# Reading side-chain replacements in a minibinder for HI_1724

The starting design is a 72-residue minibinder that lays its first and third helices across strands and loops of its target, the UPF0231 protein HI_1724 from Haemophilus influenzae. Every structure and binding outcome described here is computed rather than measured.

Target sequence: MDFQFTHYQGNVSVKCSMEHIALANWFNTEVRSNSDKILTALSTAKSLIENQEKVLIGTEYTLFLNADEVMVRANNLAIESDEILEQDFHYYDEESLAFCGTQDFIHFLQSYVDFIA

Starting design: SPSLREGYRQAAAAVARVYRRRRARGSNDLLREPERFFEEVLEEFLREYPSSRARMAFEAFAEALLARIRRQ

Predicted complex (target, then binder):
Amino acid sequence: MDFQFTHYQGNVSVKCSMEHIALANWFNTEVRSNSDKILTALSTAKSLIENQEKVLIGTEYTLFLNADEVMVRANNLAIESDEILEQDFHYYDEESLAFCGTQDFIHFLQSYVDFIA
Amino acid sequence: SPSLREGYRQAAAAVARVYRRRRARGSNDLLREPERFFEEVLEEFLREYPSSRARMAFEAFAEALLARIRRQ
Repeated sequence: MDFQFTHYQGNVSVKCSMEHIALANWFNTEVRSNSDKILTALSTAKSLIENQEKVLIGTEYTLFLNADEVMVRANNLAIESDEILEQDFHYYDEESLAFCGTQDFIHFLQSYVDFIA
Repeated sequence: SPSLREGYRQAAAAVARVYRRRRARGSNDLLREPERFFEEVLEEFLREYPSSRARMAFEAFAEALLARIRRQ
């Protein structure tokens, strides 16, 4: 998973590769304005054991976590509902849905913590 | 049991399949009673994929689709 944190006007933003744009969107809209969300996400991800699942609800994005994977999902689908139903496709908009390994997610959050240290 | 990515894909397929089956019989239960529709589809889905990850993936998809439907 490729990502880059930058300072901009007293805030931190992140850019991710195309398949992880929704993770960047979660970070840039939910996290950078609330440092407690970073600490909660990091502690939650590190605490997960086999068969345990957690949901971190945000205003625009929700994280679904287990010990192996993290799913970032926009709370409102950008894809037209009839397109999904007619084509039997769950094709996600890259801005609305992203998946990564839980260890990659931990590394991502740790890298942010290191960046602001 | 399936990954969250595969479970999400399978959930979307299951919803589409049941929706089409009921539409073929003249019913539009997804739009008329979406919460009941999702409960019934989830019940069928979990018989095929009886895992908490599959449930989580289904609920993630259904919640987002419901939000989309209600915005319209």

On binder helix 1, Leu4, Arg5 and Tyr8 cover a patch formed by target Glu69, Met71, Leu97 and Phe99, while Tyr19 and Arg20 reach target Leu85. On helix 3, Met56 and Ala60 rest against target Phe64, and Ala64 against target Arg73 and Leu77. Binder Glu63 and Arg68 form salt bridges with target Arg73 and Glu80, respectively.

Each candidate carries several replacements in the binder and is compared with the parent sequence, the best design up to that point.

## Leu4 to Gln, Ala13 to Ser, Tyr19 to Phe, Arg68 to Glu

What happens when a set of replacements includes a charge reversal at the interface?

Prediction: The candidate comes out far behind, with no reliable placement on the target. Binder Arg68 pairs with target Glu80, which a glutamate would probably repel. Gln4 also puts a polar group where leucine meets target Phe99, so the blame may be shared.

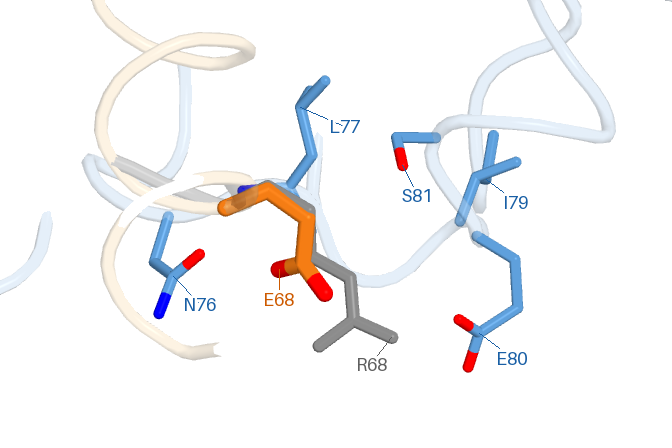
Arg68 to Glu is overlaid on the parent's pose near target Leu77 and Glu80, with the old side chain gray, the new one orange and target residues blue. Here and below, any dashes link polar atoms that lie close in one sampled model; a bond that most other predictions lack is treated as absent in the text.

## Arg9 to Ala, Ala60 to Glu

How does trading an arginine on one helix for a glutamate on the other affect the fit?

Prediction: Modelled binding falls sharply, and the complex becomes uncertain. Binder Arg9 has no lasting contact, but Ala60 touches target Phe64 and makes a backbone hydrogen bond to target Arg73. Such a close approach may leave no room for a charged side chain.

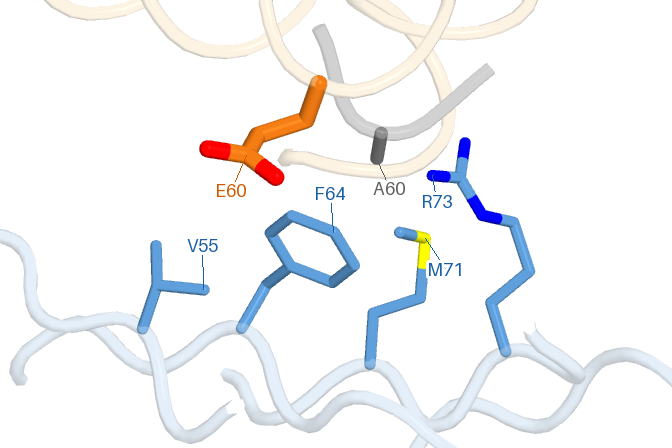
Ala60 to Glu is shown with target Phe64, Met71 and Arg73.

## Tyr8 to Asn, Arg53 to Ile

What if one contact becomes small and polar while another turns hydrophobic?

Prediction: The pair is expected to diminish binding greatly. No dependable pose emerges, but asparagine probably cannot cover target Met71 and Leu97 as the tyrosine ring does. Isoleucine also cannot keep the salt bridge from binder Arg53 to target Asp68.

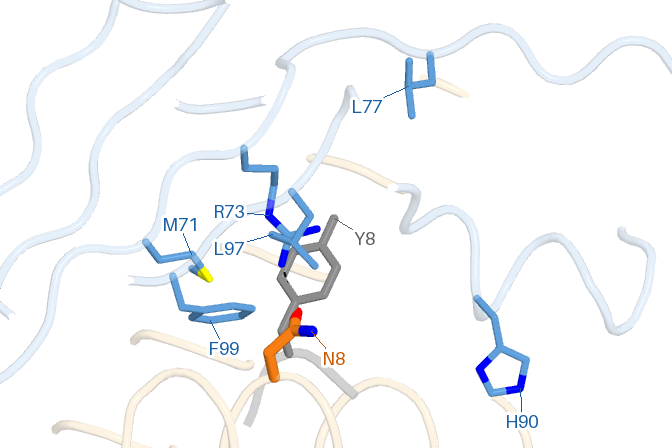
Tyr8 to Asn appears beside target Met71, Leu97 and Phe99.

## Phe61 to Trp, Ala64 to Lys

Does helix 3 benefit from larger side chains?

Prediction: This candidate lands far behind and finds no convincing position. Binder Phe61 only grazes target Ile84, whereas Ala64 sits against target Arg73 and Leu77. Lysine there may bring crowding and charge repulsion, and tryptophan could disturb the binder's own packing.

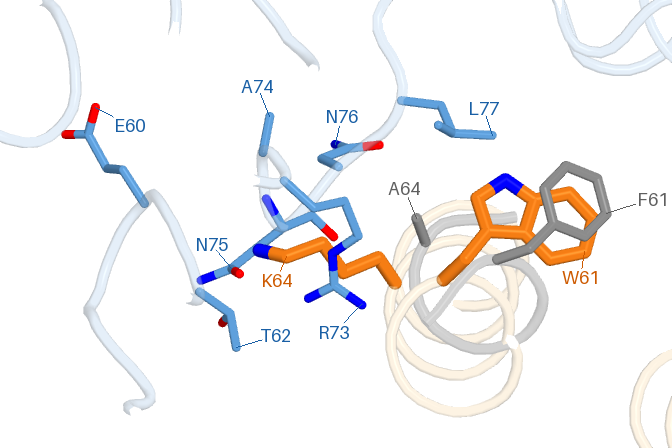
Ala64 to Lys and Phe61 to Trp are overlaid on the parent's pose near target Arg73 and Leu77.

## Ala12 to Tyr, Ala60 to Gln, Glu63 to Phe, Arg71 to Asn

What follows from enlarging two alanines and removing two charges?

Prediction: Computed binding drops steeply, leaving the arrangement unresolved. Phenylalanine cannot reproduce binder Glu63's salt bridge to target Arg73, and glutamine may overfill Ala60's place beside target Phe64. The four effects cannot be separated.

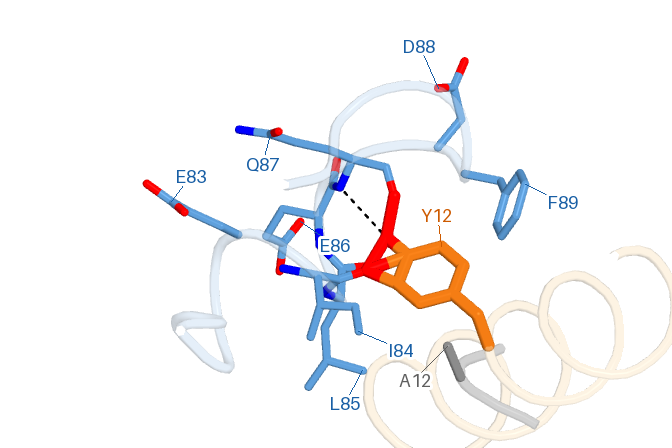
Ala12 to Tyr is drawn with target residues Glu83 through Phe89.

## Ala12 to Val, Arg53 to Ser

How does a little more bulk on helix 1 combine with a shorter side chain on helix 3?

Prediction: The combination is predicted to boost binding and becomes the parent sequence. Binder Val12 reaches target Phe89, where alanine has no steady contact, and binder Ala16 and Tyr19 join it around that ring. Ser53 gives up the salt bridge to target Asp68, so the new hydrophobic packing plausibly outweighs that loss.

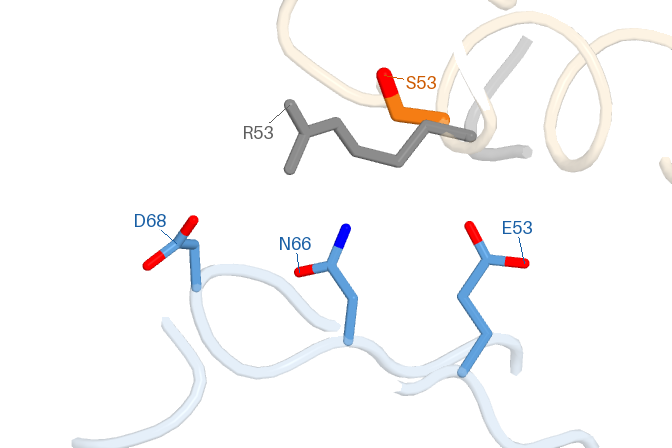
Arg53 to Ser is shown with target Glu53, Asn66 and Asp68.

## Leu4 to Asp, Glu63 to Asp, Ala64 to Leu, Arg71 to Gln

What do an acid near the binder's start and three changes along helix 3 bring?

Prediction: They put the candidate far behind, without a trustworthy pose. Binder Leu4 lies against target Glu69, which would likely repel aspartate, and leucine may be too large for Ala64's spot beside target Arg73. Binder Arg71's hydrogen bond to target Asn76 is also at risk.

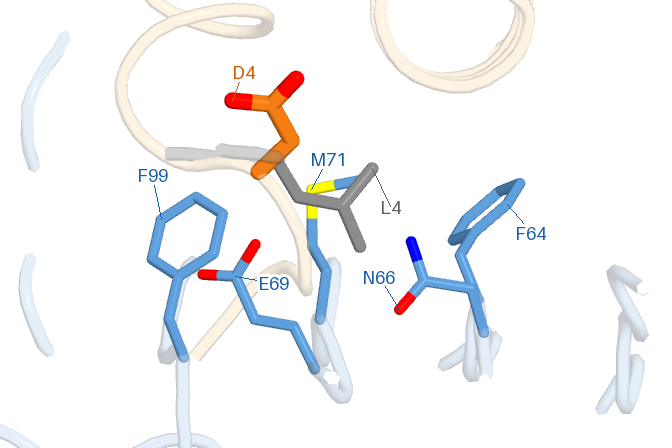
Leu4 to Asp is overlaid on the parent's pose near target Glu69 and Phe99.

## Ala16 to Glu, Glu63 to Asp

What is the effect of adding one acidic side chain and shortening another?

Prediction: The candidate comes out ahead, and both replacements carry forward. Binder Glu16 keeps alanine's contact with target Phe89 and extends to target Asp88, despite their like charges. Binder Arg20 gains a salt bridge to that aspartate and a hydrogen bond to the backbone of target Gln87. These gains may offset both the repulsion and the lost salt bridge to target Arg73, which Asp63 scarcely reaches.

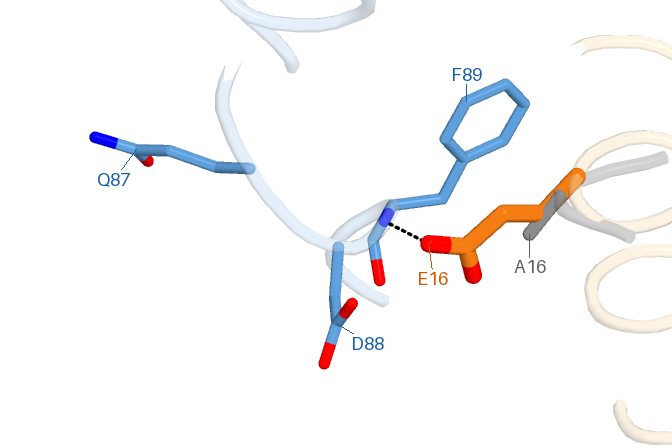
Ala16 to Glu appears with target Gln87, Asp88 and Phe89.

## Leu4 to Phe, Arg20 to Lys

Do replacements that preserve hydrophobic character and charge make a difference?

Prediction: These are predicted to diminish binding greatly. Binder Phe4 touches more of the target than leucine does, adding Phe64 and Met71 among others, but Lys20 loses arginine's links to target Gln87 and Asp88. Arginine's broad hydrogen-bonding group may matter, or the new ring may fit poorly. More contact alone does not guarantee a better design.

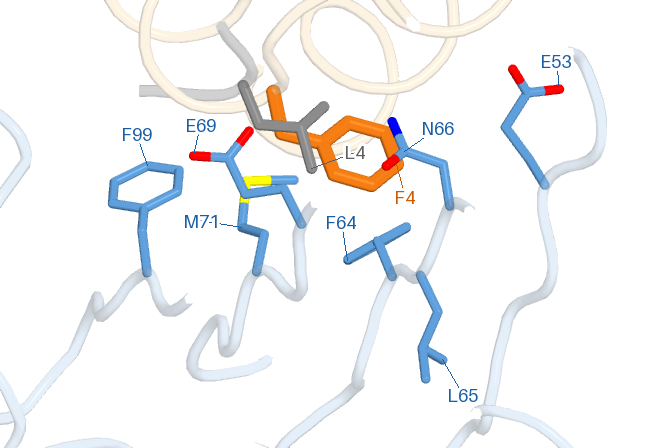
Leu4 to Phe is shown among target Phe64, Glu69, Met71 and Phe99.

## Gly7 to Leu, Arg9 to Glu, Ala67 to Pro, Ile69 to Leu

Can positions with no steady hold on the target change the result?

Prediction: Together they boost modelled binding, giving a new parent sequence. Only binder Leu69 even brushes the target, at Ile84, so direct contacts do not explain the gain. A subtle repositioning may contribute: binder Ser53 gains a hydrogen bond to target Glu53, Met56 reaches target Val55, and Arg68 bonds to the backbone of target Leu77.

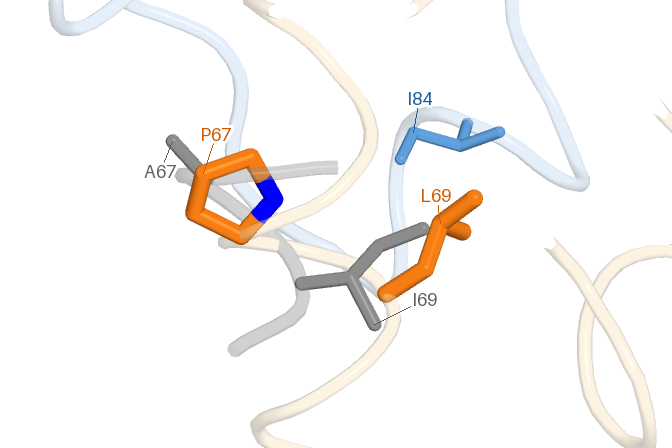
Ile69 to Leu and Ala67 to Pro are drawn with target Ile84.

## Tyr8 to Phe, Met56 to Ile

What comes of removing a hydroxyl and swapping a flexible side chain for a branched one?

Prediction: The candidate finishes far behind. Binder Phe8 keeps tyrosine's partners and adds target Tyr92, while Ile56 loses methionine's contacts with target Val55 and Leu65. Shorter reach is a plausible cause, though the missing hydroxyl may also count. Binder Arg20 and Arg68 lose hydrogen bonds to the target backbone as well.

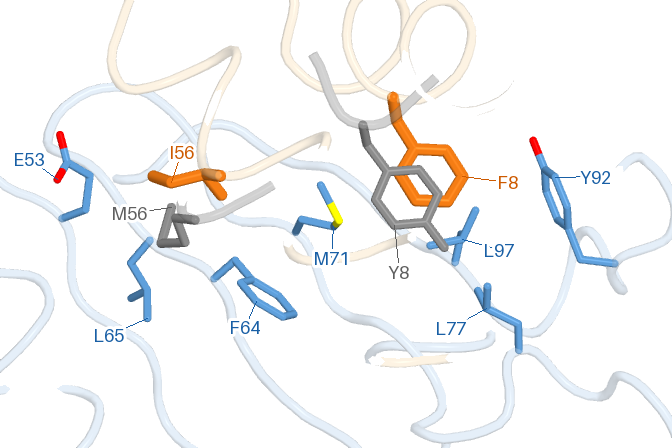
Met56 to Ile and Tyr8 to Phe appear with target Glu53, Phe64, Met71 and Leu97.

## Arg5 to Asp, Tyr8 to Ile

How does the patch around target Phe99 respond to shorter partners?

Prediction: Expected binding is much weaker, and no clear docking emerges. Binder Arg5 and Tyr8 both lean on that ring. Aspartate lacks arginine's long carbon stem and isoleucine lacks tyrosine's flat face, so the patch is probably covered less well.

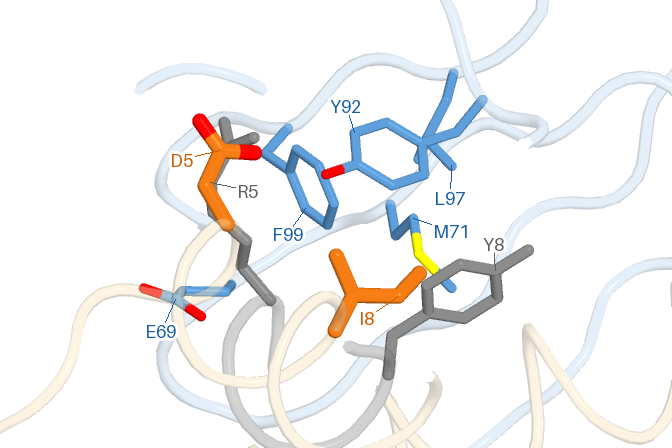
Tyr8 to Ile and Arg5 to Asp are shown near target Glu69, Met71, Leu97 and Phe99.

## Ser3 to Asn, Arg5 to Ile, Glu9 to Met, Phe61 to Asp

What happens when most of the replaced residues have little contact with the target?

Prediction: This set falls far behind, with its placement in doubt. Binder Phe61 only skims target Phe89, but exchanging a large hydrophobic ring for a charge could destabilize the binder's fold. Losing Arg5, which rests on target Phe99, may add to the cost.

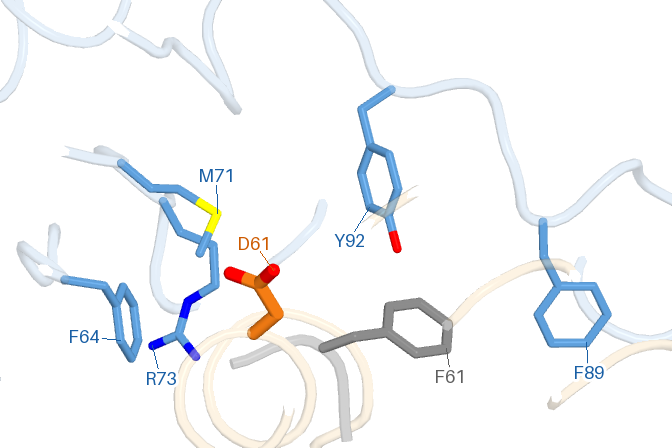
Phe61 to Asp is overlaid on the parent's pose near target Arg73, Phe89 and Tyr92.

## Tyr8 to Leu, Glu16 to Leu, Tyr49 to Gln, Leu69 to Ile

Does leucine suit two of helix 1's contact positions?

Prediction: The four replacements strongly diminish computed binding and yield no credible complex. Leucine at 16 would remove the like charge beside target Asp88, but at 8 it may fail to span target Met71, Leu97 and Phe99 as tyrosine does.

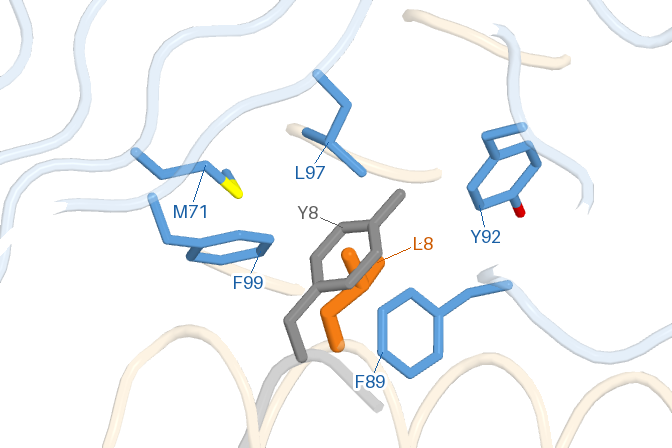
Tyr8 to Leu is drawn with target Met71, Leu97 and Phe99.

## Leu4 to Val, Glu16 to His

What if position 4 shrinks and position 16 loses its negative charge?

Prediction: The candidate trails by a wide margin, and its pose is unreliable. Valine favors helices less than leucine and might disturb the backbone hydrogen bond to target Glu69. Histidine may also fit less well than glutamate against target Phe89. Removing an apparent repulsion does not ensure a gain.

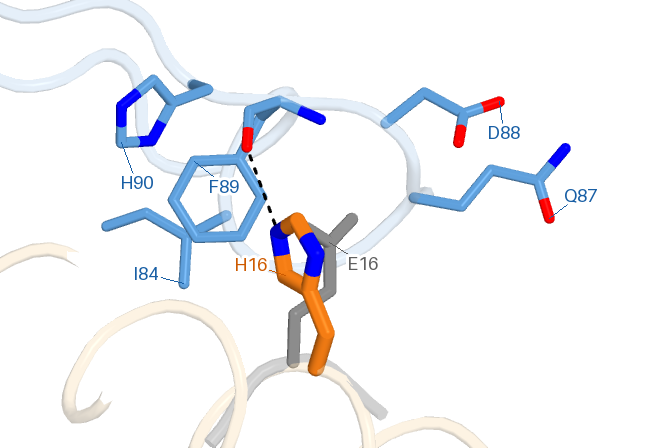
Glu16 to His appears beside target Gln87, Asp88 and Phe89.

## Ser53 to Asn, Met56 to Arg

How do an amide and a positive charge fare beside target Glu53?

Prediction: They are predicted to diminish binding severely. Binder Arg56 forms a salt bridge with that glutamate but loses methionine's packing against it and target Leu65. Binder Asn53 keeps the hydrogen bond to target Asn66 while dropping serine's side-chain bond to Glu53. The new charge pair apparently cannot repay these losses.

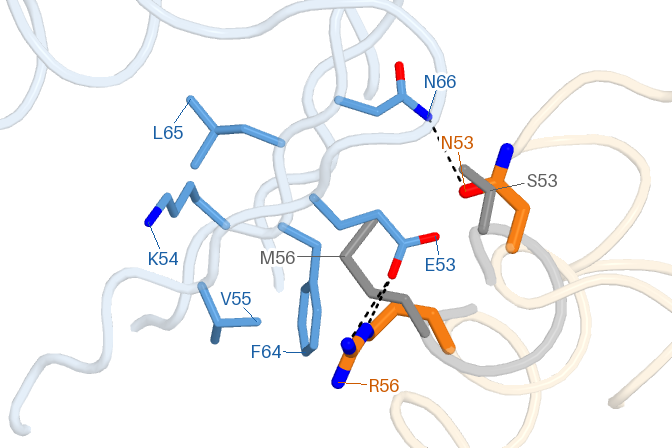
Met56 to Arg and Ser53 to Asn are shown with target Glu53, Val55, Phe64 and Asn66.

## Tyr8 to Phe, Val12 to Ala, Ser53 to Arg, Leu69 to Ile

What results from restoring three starting residues alongside a phenylalanine at 8?

Prediction: The candidate comes out behind, so the parent sequence stays. Binder Ala12 hardly reaches target Phe89, whereas valine contacts both it and His90. Binder Arg53 loses serine's hydrogen bonds, and Phe8 exchanges target Phe99 for Leu77. Any of these could contribute.

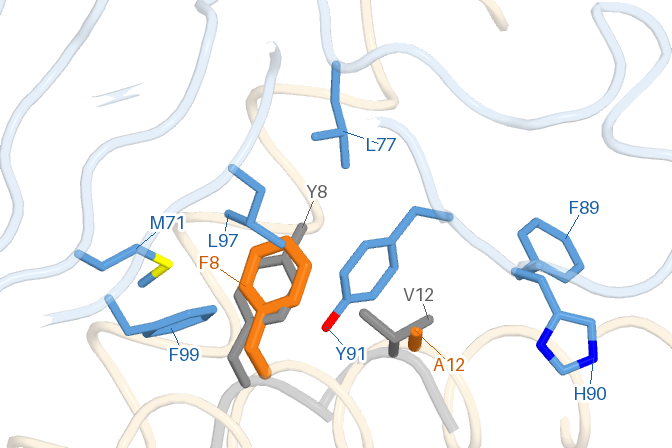
Tyr8 to Phe and Val12 to Ala appear with target Met71, Phe89, His90 and Leu97.

## The final design and what the target favors

The best design comes out far ahead of the start in the prediction. It carries Gly7 to Leu, Arg9 to Glu, Ala12 to Val, Ala16 to Glu, Arg53 to Ser, Glu63 to Asp, Ala67 to Pro and Ile69 to Leu.

Final sequence: SPSLRELYEQAVAAVERVYRRRRARGSNDLLREPERFFEEVLEEFLREYPSSSARMAFEAFADALLPRLRRQ

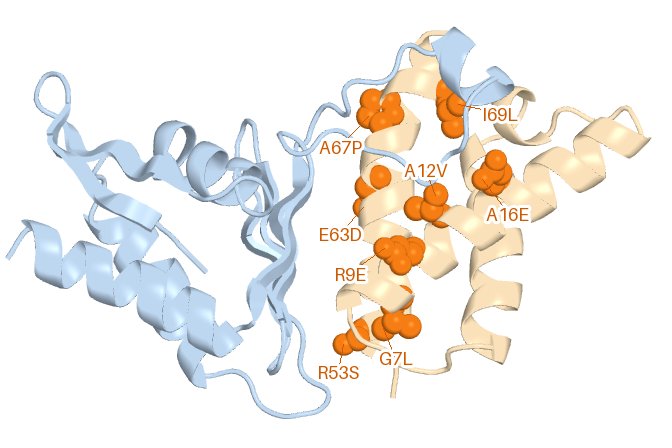
The whole final complex shows the target in pale blue, the binder in pale orange and side chains that differ from the start as orange spheres.

Because replacements always come in groups, preferences at single positions are inferences. On binder helix 1, the predictions favor Leu4 against target Glu69, the long Arg5 against target Phe99, and Tyr8 across target Met71, Leu97 and Phe99. They also favor surrounding target Phe89 with the binder's compact Val12 and Val15, along with Glu16, Tyr19 and the loop residue Leu30, while Arg20 bonds to the nearby target backbone.

On helix 3, they favor a small hydrogen-bonding Ser53 beside target Glu53 and Asn66, and a flexible, hydrophobic Met56 over target Val55, Phe64 and Leu65. Alanines at binder positions 60 and 64 allow a close approach, and Arg68 bonds to the backbone of target Leu77 and Ile79.

The predictions disfavor candidates with bulk at binder positions 60 or 64, acids at 4, 5, 61 or 68, or any of the tested substitutes for Leu4, Tyr8, Arg20 and Met56. Overall, they favor well-fitted hydrophobic packing supported by hydrogen bonds, even at the cost of some salt bridges.